The target is a DUF3892 domain-containing protein from Sphingobacteriaceae.

Target sequence: MASYQVFCITKPNANSSHEHITHIGYHDDRTKVIIPVKAAIRRIDANPSEFYVQVEKEKVFVTVVRIDDRDPYIKTIPDSTKRDNLLSLEQC

Starting nanobody, numbered sequentially along the chain: DVQLVESGGGLVQPGGSLRLSCAASESNFSSNPMAWYRQGPGEQRELVAVIGLTGGAAYADSVKGRFTISRDNAKNMVYLLMSNLRPEDTAVYYCNRAEGSPWGQGTQVTVSS

Folding the sequences together gives this model.
């Protein structure tokens, strides 16, 4: 199954948390594609390996968090690096 | 907070099978991607398998073809069917939302001849 590497995100400002990510960017066969977070969520719900962040030699999947009082948002699955792999990406 | 109860672990010979179960409390776990993790002695917790709400599953390379994750949303249950077990599969297995936290007690799987 194909997986896409996320290389950039859009958020209102540098200090914004995961809950404020509005878009993600990835390459589809050398073409830069930017999609709204809601579209990314629908694709992750269907295929949990759809998007990843590359951390050195590891692929860390992007997943969805749903908590009753909040809109769904995305973040990386916990890994051994313990770094914020998604929030540290360049702005799209 | 969210309650997770893992069960189904045990001692099994190499090549054997086990089915792990995860009972999630009445929270948003049934509306989230769910995952199985494992932690071997002196090792960090690692992702084993993840299952989406409406679609497919994904697996760590070390377990592809041997393990199957599934869910029963009506019962708020997540399962891990483990086949062709190897000594390196020995670990405490945990279920959780794919983003992790909080963690349950886990269930011990020991694969030894």
């Amino acid at each position: 199954m194909a997986s896409y590497q996320v290389f950039c995100i859009t958020k209102p400002n540098a200090n914004s948390s995961h809950e404020h990510i509005t878009h993600i960017g990835y390459h589809d066969d050398r073409t830069k594609v930017i999609i709204p977070v809601k579209a990314a969520i629908r694709r992750i719900d269907a295929n949990p390996s759809e998007f990843y962040v590359q951390v050195e030699k590891e692929k860390v999947f992007v997943t969805v968090v749903r908590i009753d009082d909040r809109d769904p948002y995305i973040k990386t699955i916990p890994d051994s690096t313990k770094r914020d792999n998604l929030l540290s990406l360049e702005q799209c | 907070d969210v309650q997770l109860v893992e069960s189904g672990g045990g001692l099994v010979q190499p090549g054997g099978s086990l089915r792990l179960s995860c009972a999630a409390s009445e929270s948003n776990f049934s509306s989230n991607p769910m995952a199985w993790y494992r932690q071997g002695p002196g090792e960090q917790r690692e992702l084993v398998a993840v299952i989406g709400l409406t679609g497919g599953a994904a697996y760590a390379d070390s377990v592809k073809g041997r393990f199957t994750i599934s869910r029963d949303n009506a019962k708020n249950m997540v399962y891990l069917l483990m086949s062709n077990l190897r000594p390196e599969d020995t670990a405490v297995y945990y279920c959780n939302r794919a983003e992790g936290s909080p963690w349950g007690q886990g269930t011990q799987v020991t694969v030894s001849s």

All structures and changes in binding described here are computed predictions, and none has been checked by measurement.

How does the starting nanobody respond to Ala58Tyr/Asn96Ser, in CDR2 and CDR3 respectively?

Result: The calculation favors the pair, and this design becomes the parent. Ala58 lay against target Phe61, and the larger tyrosine reaches Ser49 as well. Position 96 makes no lasting contact either way. Binder Tyr37 shifts from target Ile77 to Pro78, and binder Ala98 leaves Ile77. The wider coverage at 58 may help, but the edits are not tested separately.

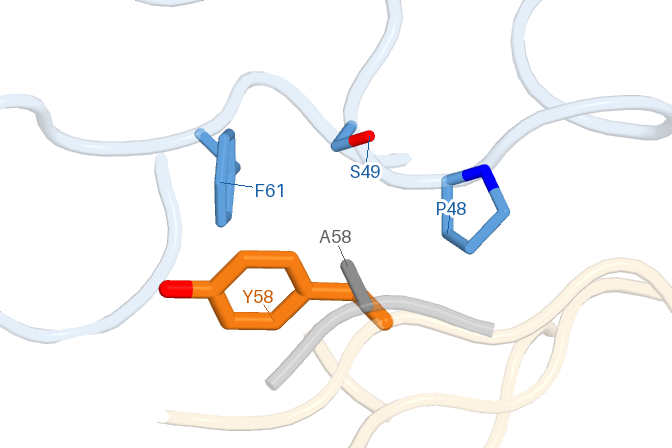
Ala58Tyr near target Pro48, Ser49 and Phe61, with the old side chain gray, the new one orange and target residues blue. Throughout, dashed lines are the polar contacts of just the one model drawn; some don't hold up in repeat predictions, and the text doesn't count them.

What does Glu99Gln in CDR3 do?

Result: The modelled interface is essentially unchanged, so the parent stays. Both side chains rest on target Val65, which suggests that the negative charge matters little in this setting.

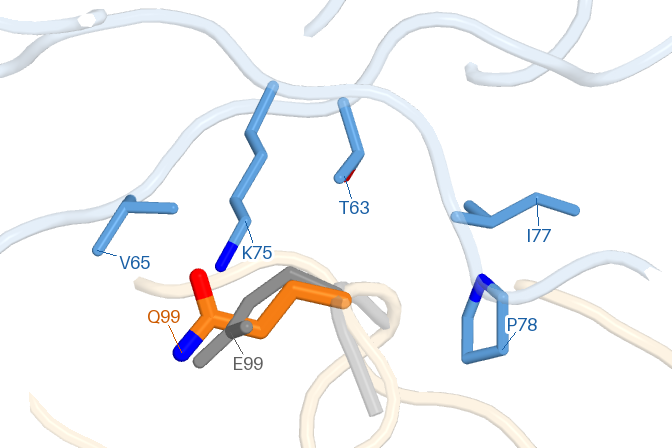
Glu99Gln near target Val65, Lys75 and Ile77.

What happens with Tyr58Gly in CDR2?

Result: This variant is expected to be a weaker binder. Tyrosine covered target Ser49 and Phe61, whereas glycine only grazes Pro48. Binder Val50 picks up contact with Phe61, but that apparently cannot make up for having no side chain at 58.

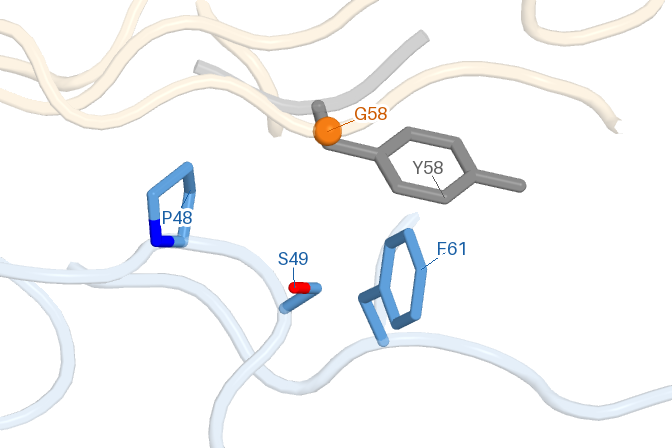
Tyr58Gly near target Pro48, Ser49 and Phe61.

How does Arg97Val/Glu99Val in CDR3 compare with the parent?

Result: It is disfavored by the calculation. Arg97 brushed target Ile67, while Val97 has no steady partner, and Val99 keeps the contact with target Val65. Binder Tyr37 gains a hydrogen bond to the backbone of target Pro78, but binder Asn32 and Pro33 stop packing on target Arg66 and Val64. Those CDR1 losses may explain the decline, and either edit could be responsible.

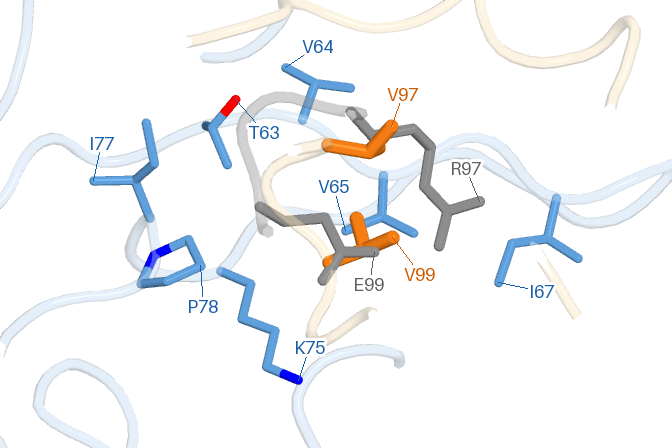
Arg97Val/Glu99Val near target Val65, Ile67 and Lys75.

What is the effect of Pro33Ile in CDR1?

Result: The modelled interface improves, and Ile33 is carried forward. Proline touched target Val64, and isoleucine spans both Val64 and Ile44. This nonpolar packing seems to outweigh what is lost: binder Asn32 gives up its packing and hydrogen bond with target Arg66, and binder Tyr37 leaves target Pro78.

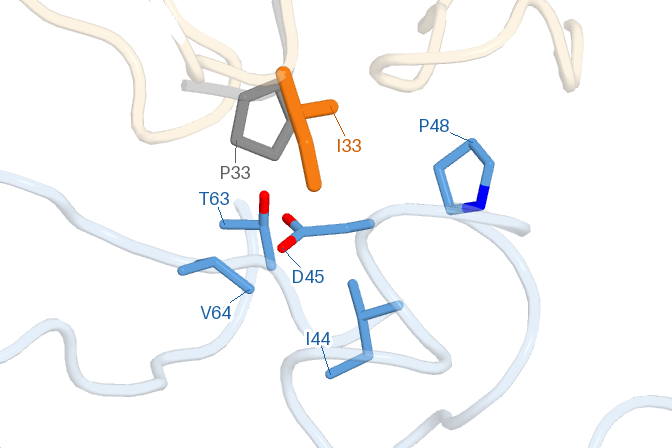
Pro33Ile near target Ile44, Asp45 and Val64.

At the same position, how does Ile33Val fare?

Result: A weaker binder is predicted. Valine is one carbon shorter, and it only skims target Ile44, Asp45, Pro48 and Thr63 where isoleucine sat against Ile44 and Val64. Hydrogen bonds appear from binder Asn32 to the backbone of target Arg66, and from binder Thr54 to that of target Asp45. Filling the hydrophobic site appears to be worth more than these bonds.

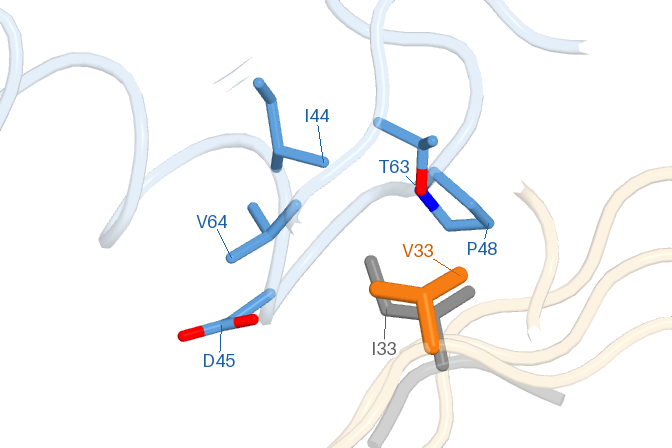
Ile33Val near target Ile44, Pro48 and Val64.

What follows from Asn32Pro/Tyr58Asp, in CDR1 and CDR2?

Result: The calculation strongly disfavors the pair. In the parent, Asn32 lightly touches target Arg66, and Tyr58 lies on target Ser49 and Phe61. The variant cannot be placed reliably, so its contacts are unknown. Proline might distort CDR1, or aspartate might be costly to bury beside Phe61, but the trial cannot distinguish these possibilities.

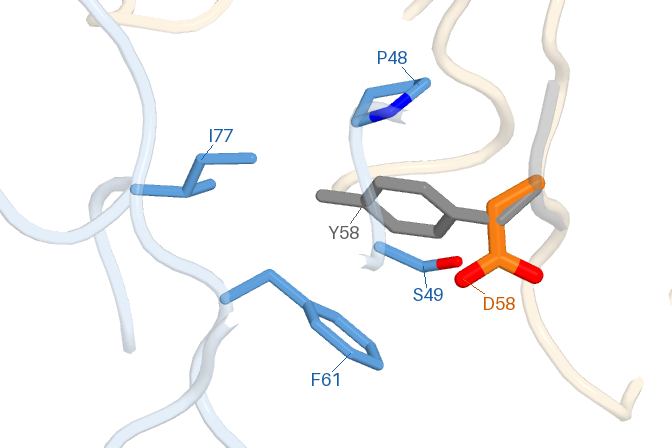
Tyr58Asp near target Pro48, Ser49 and Phe61, with the variant laid onto the parent's pose.

How does the parent respond to Asn32His/Glu99Gln, in CDR1 and CDR3?

Result: The design is expected to be a stronger binder and becomes the parent. His32, like asparagine, only brushes target Arg66. Glu99 packed against target Val65 and Lys75. Gln99 keeps Val65, hydrogen-bonds to the backbone of Arg66 and uses its own backbone to bond with Lys75. Framework Gln44 and Leu47 gain target Ser80 and Asp79, while binder Ala98 leaves target Thr63.

Unlike a charged glutamate, glutamine can donate a side-chain hydrogen bond, which may suit the exposed target backbone. Yet Glu99Gln alone was neutral in an earlier parent, so the gain may depend on His32 or Ile33.

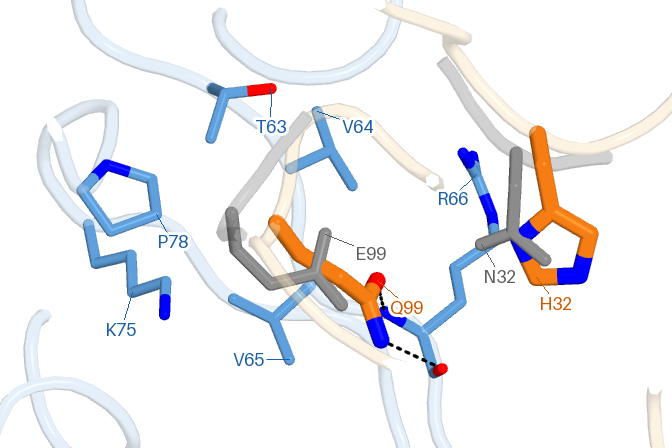
Asn32His/Glu99Gln near target Val65, Arg66 and Lys75.

What does Tyr58Phe do in CDR2?

Result: The calculation has no clear preference, and tyrosine is retained. Both rings lie on target Pro48, Ser49 and Phe61, with phenylalanine also reaching Ile77. The tyrosine hydroxyl therefore seems dispensable.

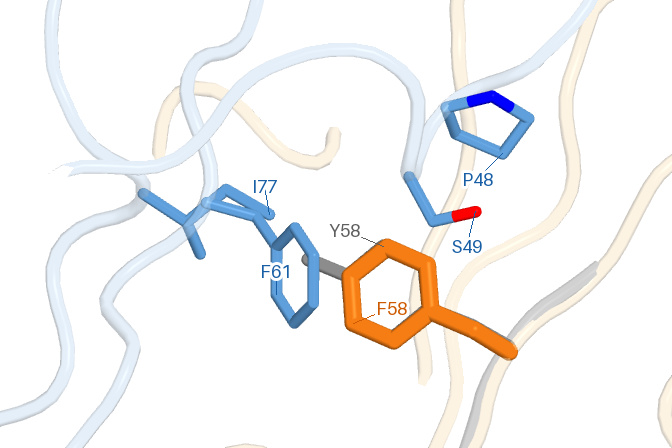
Tyr58Phe near target Pro48, Ser49, Phe61 and Ile77.

What happens with Ile33Tyr in CDR1?

Result: The modelled interface deteriorates sharply. Isoleucine nestled against target Ile44, Asp45 and Val64, but with tyrosine no dependable binding arrangement emerges. The long, rigid ring is probably too bulky for this site.

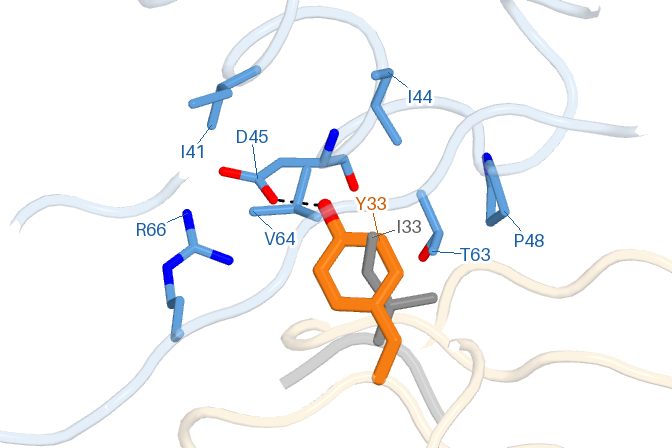
Ile33Tyr near target Ile44, Asp45, Val64 and Arg66.

How does Gly56Asp/Ala57Gly in CDR2 fare?

Result: The pair is disfavored by the calculation. Asp56 grazes target Ala46 and Pro48 just as glycine did. Gly57 loses alanine's light touch on Pro48, and binder Leu47 leaves target Asp79. These small changes explain little, although moving a glycine could alter the loop's preferred shape.

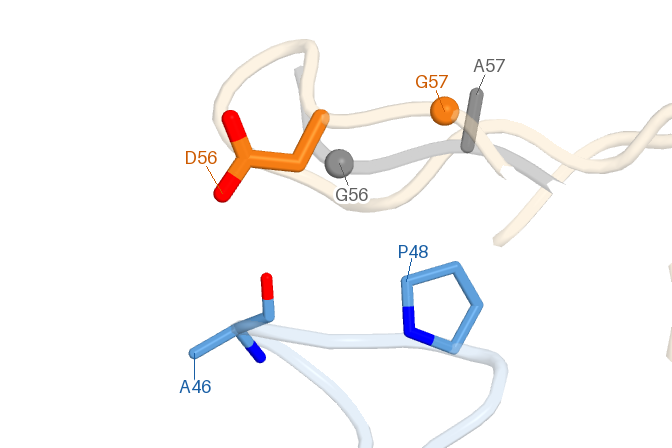
Gly56Asp/Ala57Gly near target Ala46 and Pro48.

What is the effect of Tyr58Phe/Gly100Leu, in CDR2 and CDR3?

Result: This variant is expected to be a much weaker binder. Phe58 preserves the packing on target Pro48, Ser49 and Phe61. Gly100 was just in reach of target Pro78, but leucine finds no stable partner, and framework Gln44 and Leu47 lose target Ser80 and Asp79. Since Tyr58Phe alone was neutral in this parent, Gly100Leu is the likely cause. CDR3 may need glycine's small size or backbone freedom here.

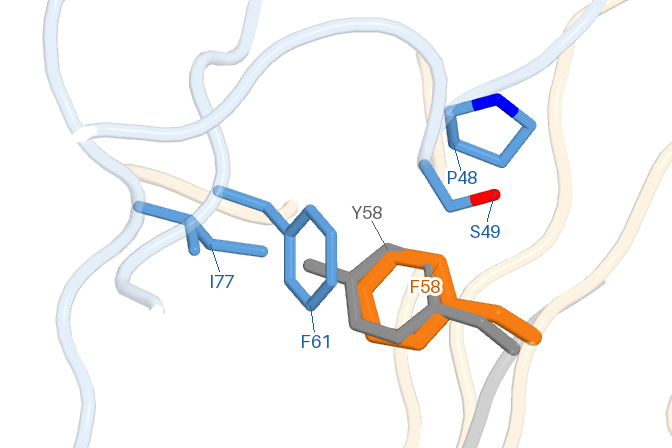
Tyr58Phe near target Pro48, Ser49 and Phe61.

How does Leu53Arg/Gln99Trp, in CDR2 and CDR3, compare with the parent?

Result: The modelled interface deteriorates greatly. Arg53 still packs on target Asp45 and forms a salt bridge with it, but loses leucine's backbone-to-backbone hydrogen bond and sits near the like charge of target Arg66. Trp99 covers target Val64 and Val65 without glutamine's hydrogen bonds to Arg66 and Lys75. Binder Ala98 regains target Thr63, while binder Leu47 loses target Asp79. Repulsion and the missing hydrogen bonds could both contribute, so neither edit can be singled out.

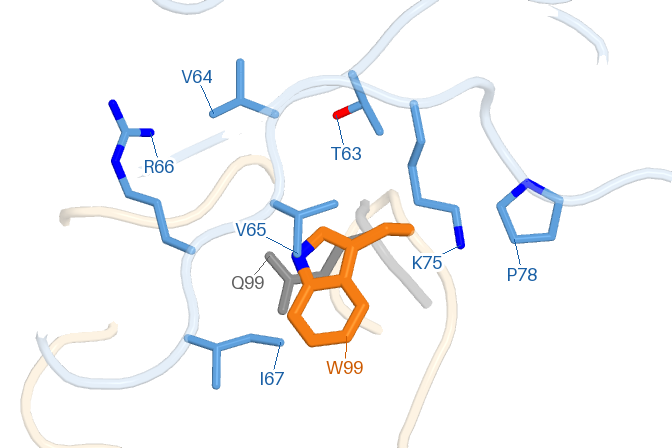
Gln99Trp near target Val64, Val65, Arg66 and Lys75.

What follows from Gly56Arg in CDR2?

Result: Weaker binding is predicted. Glycine only skimmed target Ala46 and Pro48, while arginine extends to target Met1 and Asn47. Elsewhere, binder Leu47 leaves target Asp79, Tyr58 leaves target Pro48, and Gln99 loses its backbone bond to target Lys75. The new peripheral contacts seem to come at the expense of the overall fit.

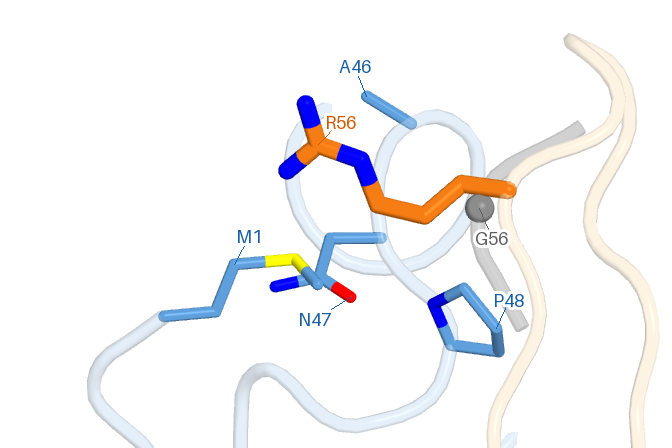
Gly56Arg near target Met1, Ala46, Asn47 and Pro48.

What does Gln99Gly do in CDR3?

Result: The calculation disfavors it. The backbone hydrogen bond to target Lys75 survives, but the packing on Val65 and the bond to the Arg66 backbone disappear with the side chain. Binder Ala98 gains target Thr63, while binder Leu47 and Tyr58 lose target Asp79 and Pro48. The glutamine side chain thus appears useful in this parent.

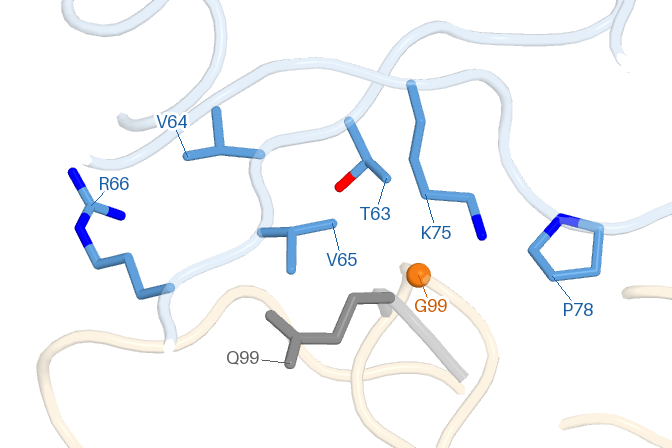
Gln99Gly near target Val65, Arg66 and Lys75.

How does Ile33Pro, which restores the starting residue in CDR1, fare?

Result: It is heavily disfavored by the calculation. Isoleucine packed against target Ile44, Asp45 and Val64, and the proline variant has no trustworthy placement on the target. Earlier designs accommodated Pro33, so the parent may have come to rely more on isoleucine, perhaps because neighboring position 32 has also changed.

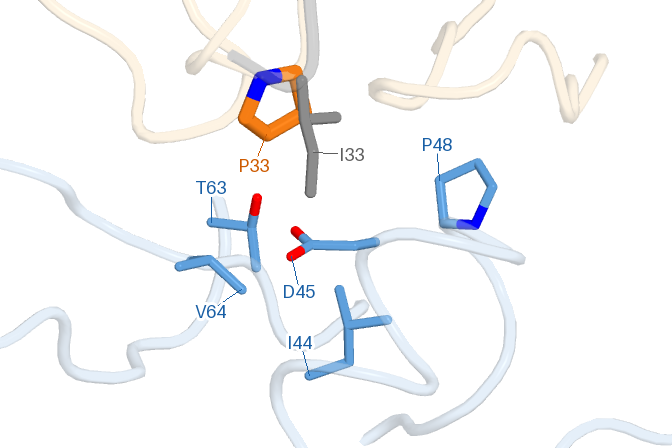
Ile33Pro near target Ile44, Asp45 and Val64.

What happens with Val50Ala/Tyr58Ala, both in CDR2?

Result: The modelled interface improves, and both edits are kept. Ala50 still meets target Pro48, and Ala58 retains tyrosine's contacts with Pro48, Ser49 and Phe61. Framework Leu47 now packs on target Phe61 too. The smaller side chains may let this face of the nanobody settle closer, though neither edit is isolated. An aromatic ring at 58 is evidently not essential when position 50 is alanine.

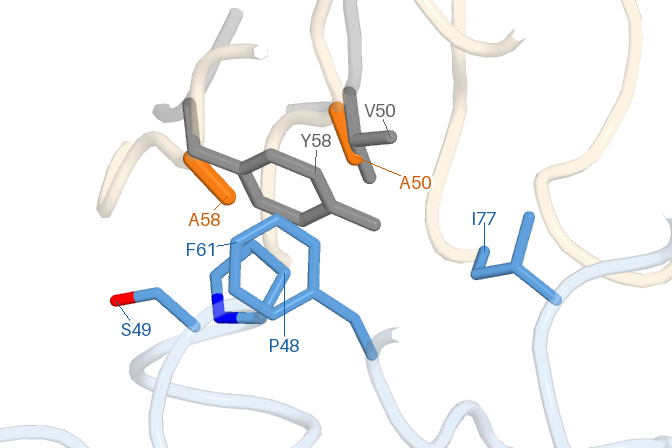
Val50Ala/Tyr58Ala near target Pro48, Ser49 and Phe61.

This design is the best overall. It has a confidently modelled interface and is expected to be a much stronger binder than the start. It carries Asn32His/Pro33Ile/Val50Ala/Asn96Ser/Glu99Gln, with position 58 back at alanine.

Final sequence: DVQLVESGGGLVQPGGSLRLSCAASESNFSSHIMAWYRQGPGEQRELVAAIGLTGGAAYADSVKGRFTISRDNAKNMVYLLMSNLRPEDTAVYYCSRAQGSPWGQGTQVTVSS

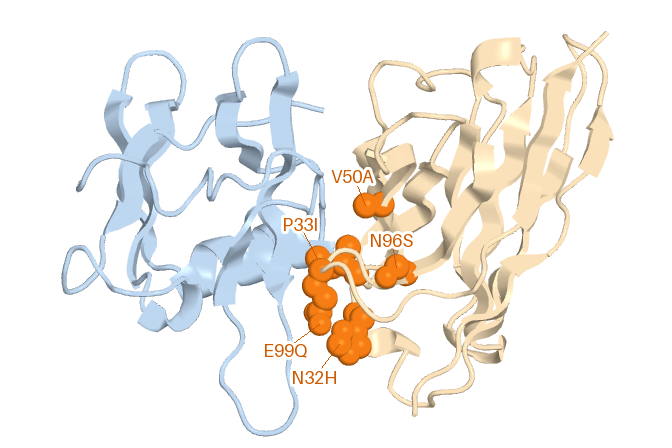
The whole final complex, with the target pale blue, the binder pale orange and side chains that differ from the start as orange spheres.

What does this target want from a binder? The predictions favor a medium-sized hydrophobic side chain at binder position 33, where isoleucine fits against target Ile44, Asp45, Pro48 and Val64 and outperforms valine, proline and tyrosine. At 99 they favor glutamine, which lies on target Val65 and hydrogen-bonds with Arg66 and Lys75, in combination with His32 against Arg66.

Around target Pro48, Ser49 and Phe61, the calculation prefers uncharged packing. Tyrosine and phenylalanine serve equally at 58 alongside Val50, but alanine at both positions does better. Binder Leu53 holds target Asp45 through packing and a backbone hydrogen bond. The framework completes the interface, with Tyr37 on target Ile77, Leu47 on Phe61 and Ile77, and Gln44 on Ser80.

The predictions argue against glycine at 58 or 99, and for keeping it at 56 and 100. Pro32 with Asp58, Arg53 with Trp99, and Val97 with Val99 are also best avoided, though each was disfavored only as a pair. Overall, the calculation rewards a close fit that preserves hydrogen bonds to the target backbone more than it rewards added bulk or charge.